Side-chain swaps in a minibinder against YbeY

The target was the metal-dependent hydrolase YbeY from Devosiaceae.

Target sequence: MQINVKTENNAQTGLAFELEIDVIIADQRWLEKMDEADLNKLIRKAVLNAIEIANPAISGPGEISIVLSNDAHVQELNMQWRQIDKPTNVLSFSQIEPFAPLAGILGDIILSLETLENEAKNNQLAFSDHLSHLIVHGFVHILGYDHQNDKEADEMESLEIKILSNLRIANPYAD

Starting binder: MSEEEKEKLEELKKEYQEKRKGIKDFDEKLKLLLELAKEKLGEFYPDEEEIRKAINNVPGINIVPSFQ

Structure prediction before any mutation:
């Protein structure tokens, strides 16, 4: 599915950012949680709001892949690439330099259904709200944000909170 | 990392972006990445596992966890 976004960086030229969002349902159990139309709508809205709030530099049309997967797949990736033999909620494979202007293939965001479900249940979050947060989190990582120290974590979390607030989702980092 | 290795890494990044076009399956994308990485970087590292570690530490092709 494609989105067209006007940002402050593009407003002066009159050009919209064209982004192709490729949603791959790698595990059909995702459709038991939300139908495909609702998944696409949620992902479009999350990515659109992330771009509008983060306001990245843009130098051409882009493409991003979002893979709706499972614990077994994510655990295997985590072991192969990070030497951690455990599932996790989301992995991001970036194809751009940190904070580079967006153009071309931005990367891939891989989500685990079981971990997402368990986290939403354990934290008393709506499945759709937690999914939206993980999409935003993965996308913000693609842009170049990280959380390897307290300053980076604060900056990234503040951006996420702002994006999620615009989606009417409560601050996930609140006590 | 040597200047030669850095050049090969830039070649890897460019070729991966070009050749992954049209591939939808993520495991196929990663297989392509590793095949290209062996071609470009194989002389610098003893095996595939060390190649994966090397490219994972490089901005623009690395894996970044979201939550732990």

All structures and outcomes here were computed, and none was checked by experiment.

Introducing L30N+N56R+P59A into the binder increased its predicted affinity. In the second helix, Leu30 had rested against the target's Trp81 and Phe93. Asn30 stayed against Trp81 and hydrogen-bonded to it and neighbouring Gln80, which may suit this partly polar spot. In the third helix, Arg56 kept a bond to the target's Trp81 backbone, while Ala59 eased away from the target's Pro98. This variant became the parent, the design to beat.

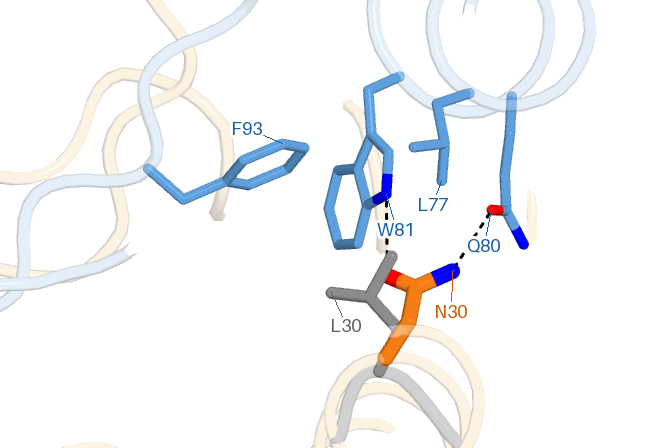
L30N beside the target's Gln80, Trp81 and Phe93, with the old side chain gray, the new one orange and target residues blue. Dashes in these pictures mark polar contacts in a single prediction; the text follows the consensus of the predictions, so the two can differ.

One would expect the N30L+A59P+N62K variant to bind more weakly than the parent. Lys62, in the binder's tail, gained a salt bridge to the target's Asp146, but restoring Leu30 removed the hydrogen bonds to the target's Gln80 and Trp81, possibly the greater cost. The parent stayed.

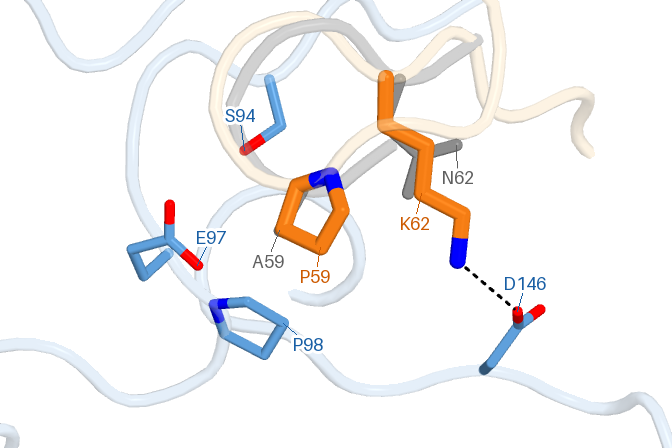
N62K and A59P with the target's Ser94, Pro98 and Asp146.

Swapping in E49K+N62K+I63G made a stronger predicted binder. The tail shifted along the target: Lys62 paired its backbone with the target's Ser92, where Asn62 had paired with Ser94. The binder's Ile61 filled the site Ile63 had held against the target's Trp81, Arg82 and Phe93, and Gly63 bonded through its backbone to the target's His141. Glycine's flexibility may have allowed the shift, which N62K had not brought in the previous variant. All three swaps were carried forward.

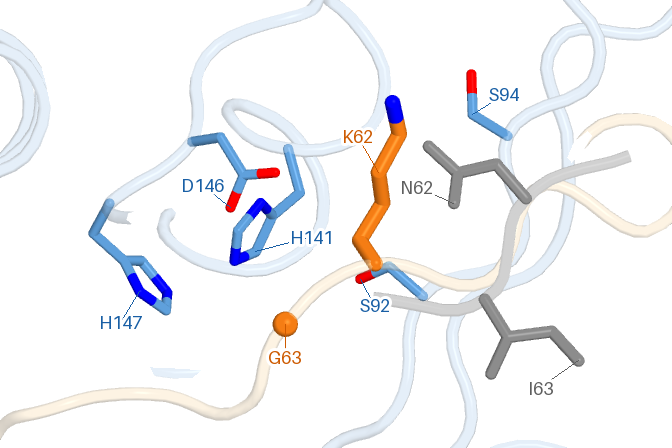
I63G and N62K near the target's Ser92, Ser94 and His141, with the old binder laid onto the new pose.

Introducing K21I+D27Y+K49E sharply decreased predicted affinity, and the swaps were dropped. Asp27, in the second helix, had hydrogen-bonded to the target's His73, and a bulky tyrosine may not fit there. The variant could not be placed reliably on the target, so that remained a guess.

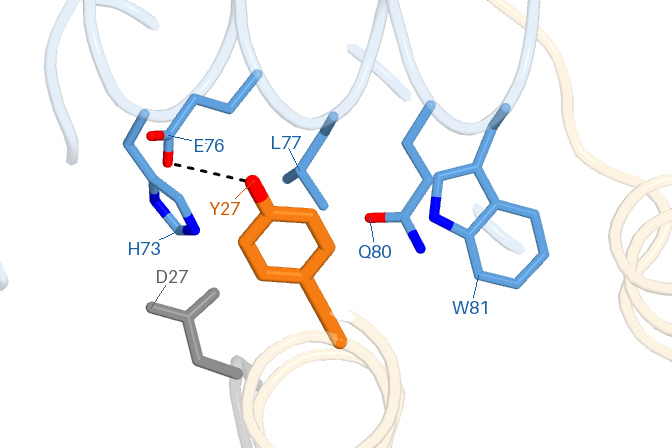
D27Y with the target's His73, Glu76 and Leu77.

The R20K+K29Q+V64L variant was expected to bind far more weakly than the parent. It too lacked a dependable binding position. The binder's Arg20 and Lys29 had both formed salt bridges with the target's Asp108, so shortening one and neutralizing the other plausibly loosened that anchor.

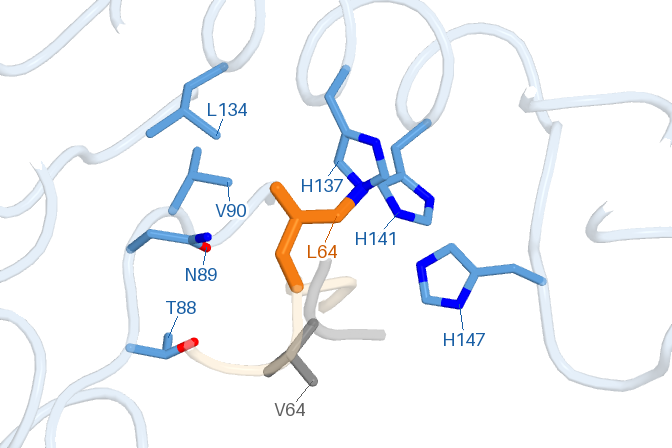
V64L with the target's Thr88, Val90 and His137.

Swapping in F26W+R56L+I61F left a much weaker predicted binder. Trp26 in the second helix and Phe61 in the tail touched the same target residues as their predecessors, so the extra bulk found no new partners. Leu56 lost the hydrogen bond to the target's Trp81 backbone, which a hydrocarbon side chain cannot supply, and this may have contributed.

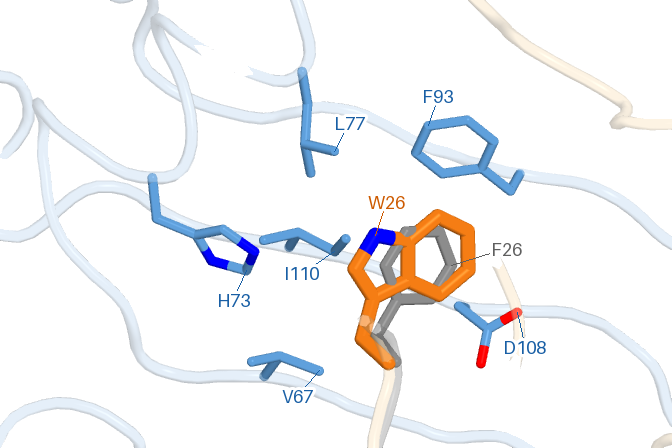
F26W among the target's Leu77, Phe93, Asp108 and Ile110.

Introducing D27S+K62S+V64Y decreased modelled affinity. In the tail, Tyr64 reached the target's His133 and His137 and hydrogen-bonded to its Tyr173. However, the short Ser27 lost the bond to the target's His73, and Ser62 kept its backbone pairing with the target's Ser92 but no longer leaned on it. Those losses apparently outweighed the gains.

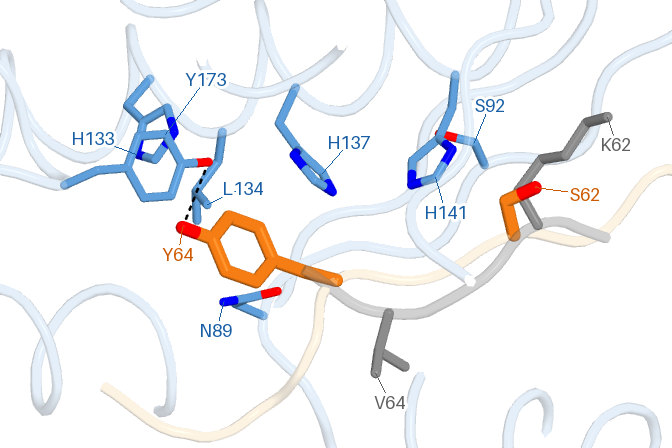
V64Y and K62S with the target's Ser92, His133, His137 and Tyr173.

One would expect the L34W+K49R+I55F variant to bind much more weakly than the parent. Trp34 and Phe55, on the second and third helices, still met the target's Trp81, but the binder's Ala59 left that ring, and both it and Val58 lost backbone bonds to the target's Gln95. Larger rings may have crowded the third helix out of position.

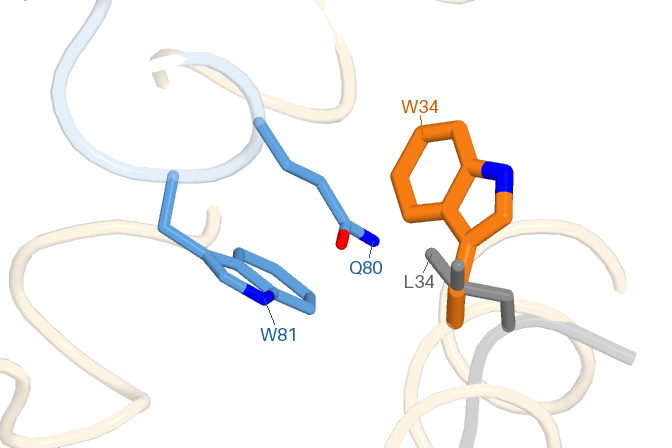
L34W beside the target's Gln80 and Trp81.

Swapping in R52Q+A59V+I61G weakened predicted binding. Ile61 had nestled among the target's Trp81, Arg82, Leu91 and Phe93, and glycine had no side chain to fill that largely greasy site. Gln52 gave up arginine's bond to the target's Gln80 backbone, and Val59 only grazed the target's Gln95. Any of these losses could have mattered.

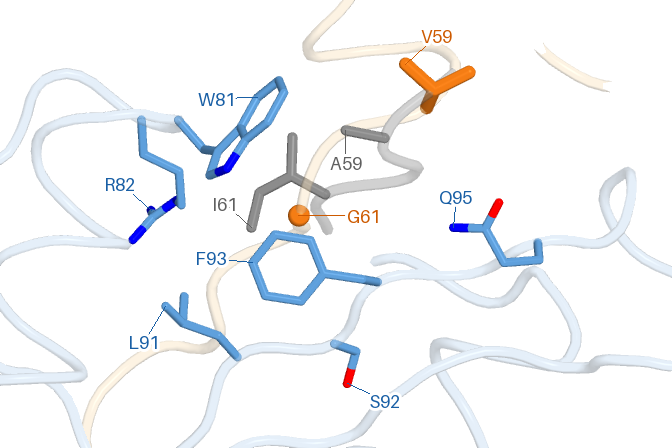
I61G and A59V with the target's Trp81, Arg82, Phe93 and Gln95.

Introducing K13Y+R20H+V64T greatly decreased computed affinity. The first helix lost its salt bridges from Lys13 to the target's Glu97 and from Arg20 to its Asp108. Neither tyrosine nor a mostly neutral histidine offers the positive charge these acids appear to favor. A new hydrogen bond from Thr64 to the target's Thr88 did not make up the difference.

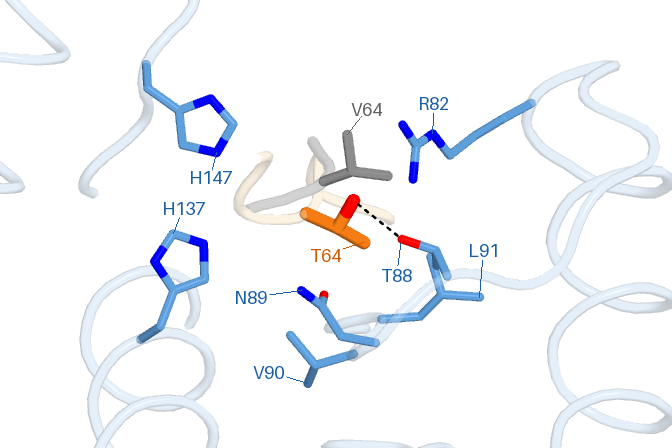
V64T with the target's Arg82, Thr88 and Val90.

The K21V+G60Y+F67S variant was expected to bind far more weakly than the parent. In the tail, Tyr60 spread over the target's Ile96, Glu97 and Pro98, while Ser67 largely let go of the target's His130 and His133. The binder's Val58 and Ala59 again lost their bonds to the target's Gln95, suggesting that making room for tyrosine disturbed the end of the helix.

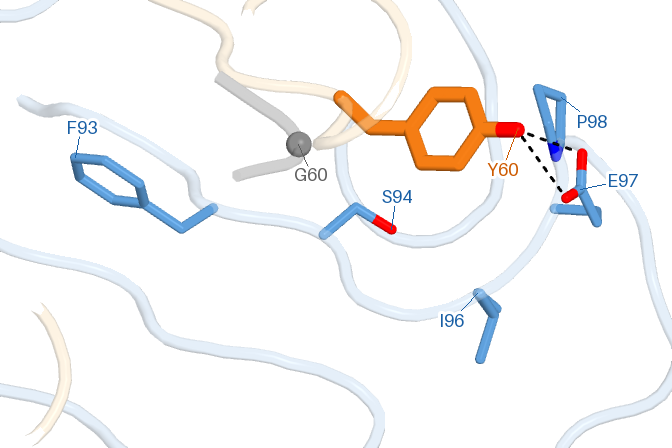
G60Y with the target's Ser94, Ile96, Glu97 and Pro98.

Swapping in R56Y+A59V+G60N gave a weaker predicted binder. Tyr56, Val59 and Asn60 all touched the target, but the hydrogen bonds their predecessors had made to its Trp81, Gln95 and Ser94, respectively, were gone. Touch alone seemed a poor substitute where the third helix ran into the tail.

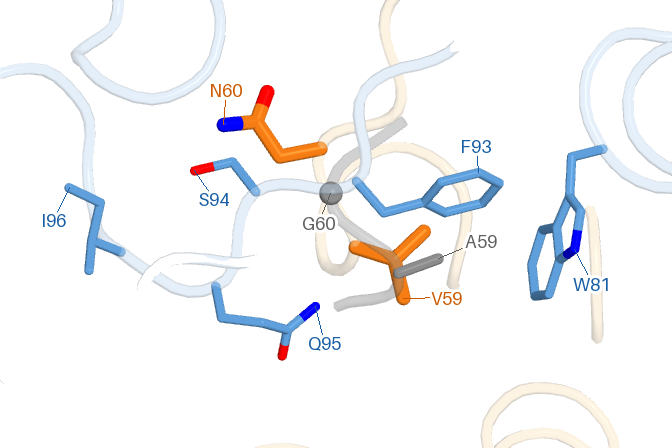
A59V and G60N with the target's Trp81, Ser94 and Gln95.

Introducing Q17E+F26L+F67I cut predicted affinity steeply. The smaller Leu26 no longer reached the target's Leu77, Glu17 lacked the amide that had donated a hydrogen bond to the target's Gln95 backbone, and Ile67 made no lasting contact. The binder's Arg20 also lost its salt bridge to the target's Asp108, so the damage probably spread beyond the swapped positions.

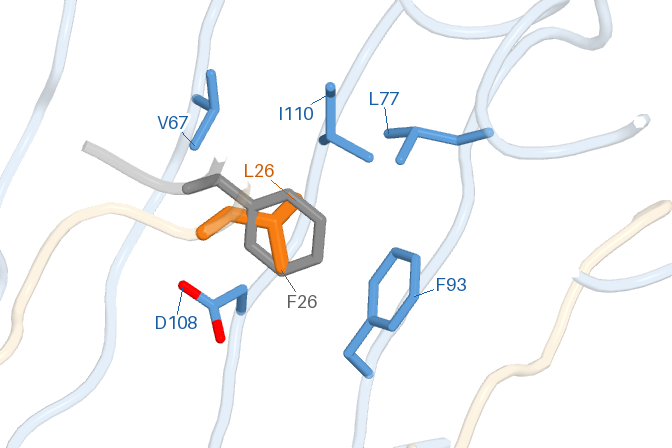
F26L among the target's Leu77, Phe93, Asp108 and Ile110.

One would expect the I55V+V58L+Q68N variant to bind much more weakly than the parent. Val55 still touched the target's Trp81, and the binder's residue 68 was free before and after. Yet Leu58 and Ala59 made no backbone bonds to the target's Gln95, hinting that even conservative swaps could unseat the third helix.

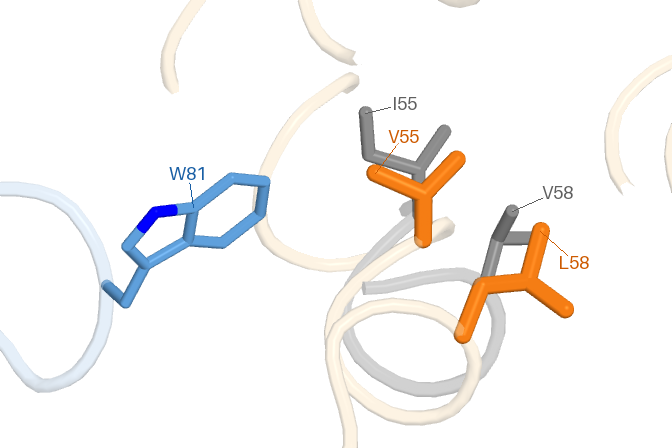
I55V and V58L with the target's Trp81.

Swapping in K13R+Y16S+F26H left a far weaker predicted binder, with no trustworthy placement to explain why. Tyr16 had lain against the target's Gln95, and Phe26 against its Leu77, Phe93 and Ile110. A small serine and a polar histidine would probably cover those surfaces poorly.

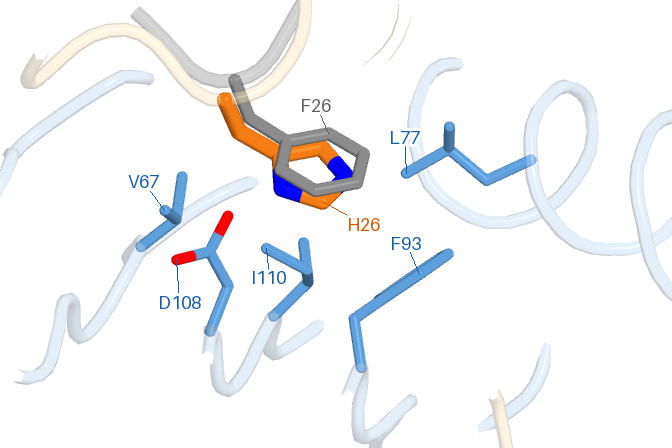
F26H with the target's Leu77, Phe93 and Ile110.

Introducing K14E+K19R+F67D increased predicted affinity. Positions 14 and 19 in the first helix had no lasting target contact before or after, and Asp67 gave up phenylalanine's hold on the target's His130 and His133. The tail instead made new backbone bonds, from Gly63 to the target's Arg82 and Asp146 and from Val64 to its Gln148. Releasing Phe67 may have let the tail resettle, though no swap was tried alone. All three were kept.

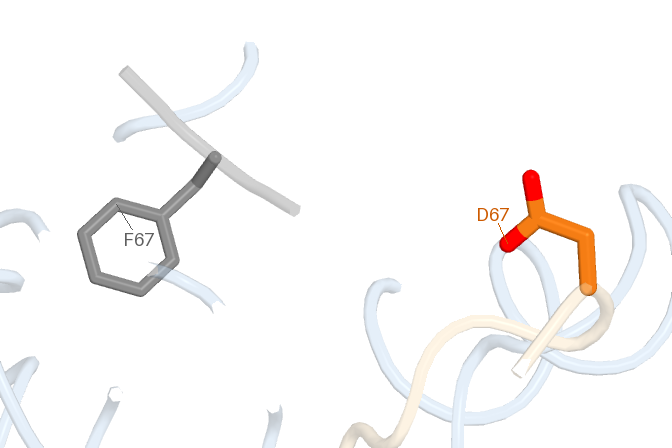
F67D, with the old binder laid onto the new pose and no target residue close enough to draw.

That variant was the best overall, predicted to bind far better than the starting design. It carried K14E+K19R+L30N+E49K+N56R+P59A+N62K+I63G+F67D.

Final binder: MSEEEKEKLEELKEEYQERRKGIKDFDEKNKLLLELAKEKLGEFYPDEKEIRKAIRNVAGIKGVPSDQ

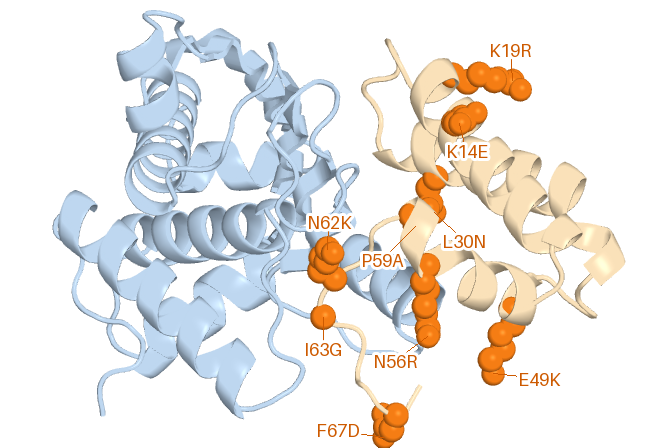
The final complex, with the target pale blue, the binder pale orange and side chains that differ from the start as orange spheres.

Because swaps came in groups, the lessons for single positions are inferences. The predictions favored a binder that surrounded the target's Trp81 with aliphatic side chains (Leu33, Leu34, Ile55, Ala59 and Ile61) and hydrogen-bonding ones (Asn30, Arg52 and Arg56). They favored Phe26 on the target's hydrophobic Leu77, Phe93 and Ile110, Asp27 beside its His73, and Gln17 at its Gln95 backbone. Positive charges suited the target's acids: the binder's Lys13 for Glu97, and its Arg20 and Lys29 for Asp108.

In the tail, the predictions favored backbone hydrogen bonds, with glycine at 60 and 63 and no need for an aromatic ring at 67. They disfavored variants that removed the charges facing those acids, replaced Phe26, put larger rings around the target's Trp81, or broke the bonds from the binder's Val58 and Ala59 to the target's Gln95.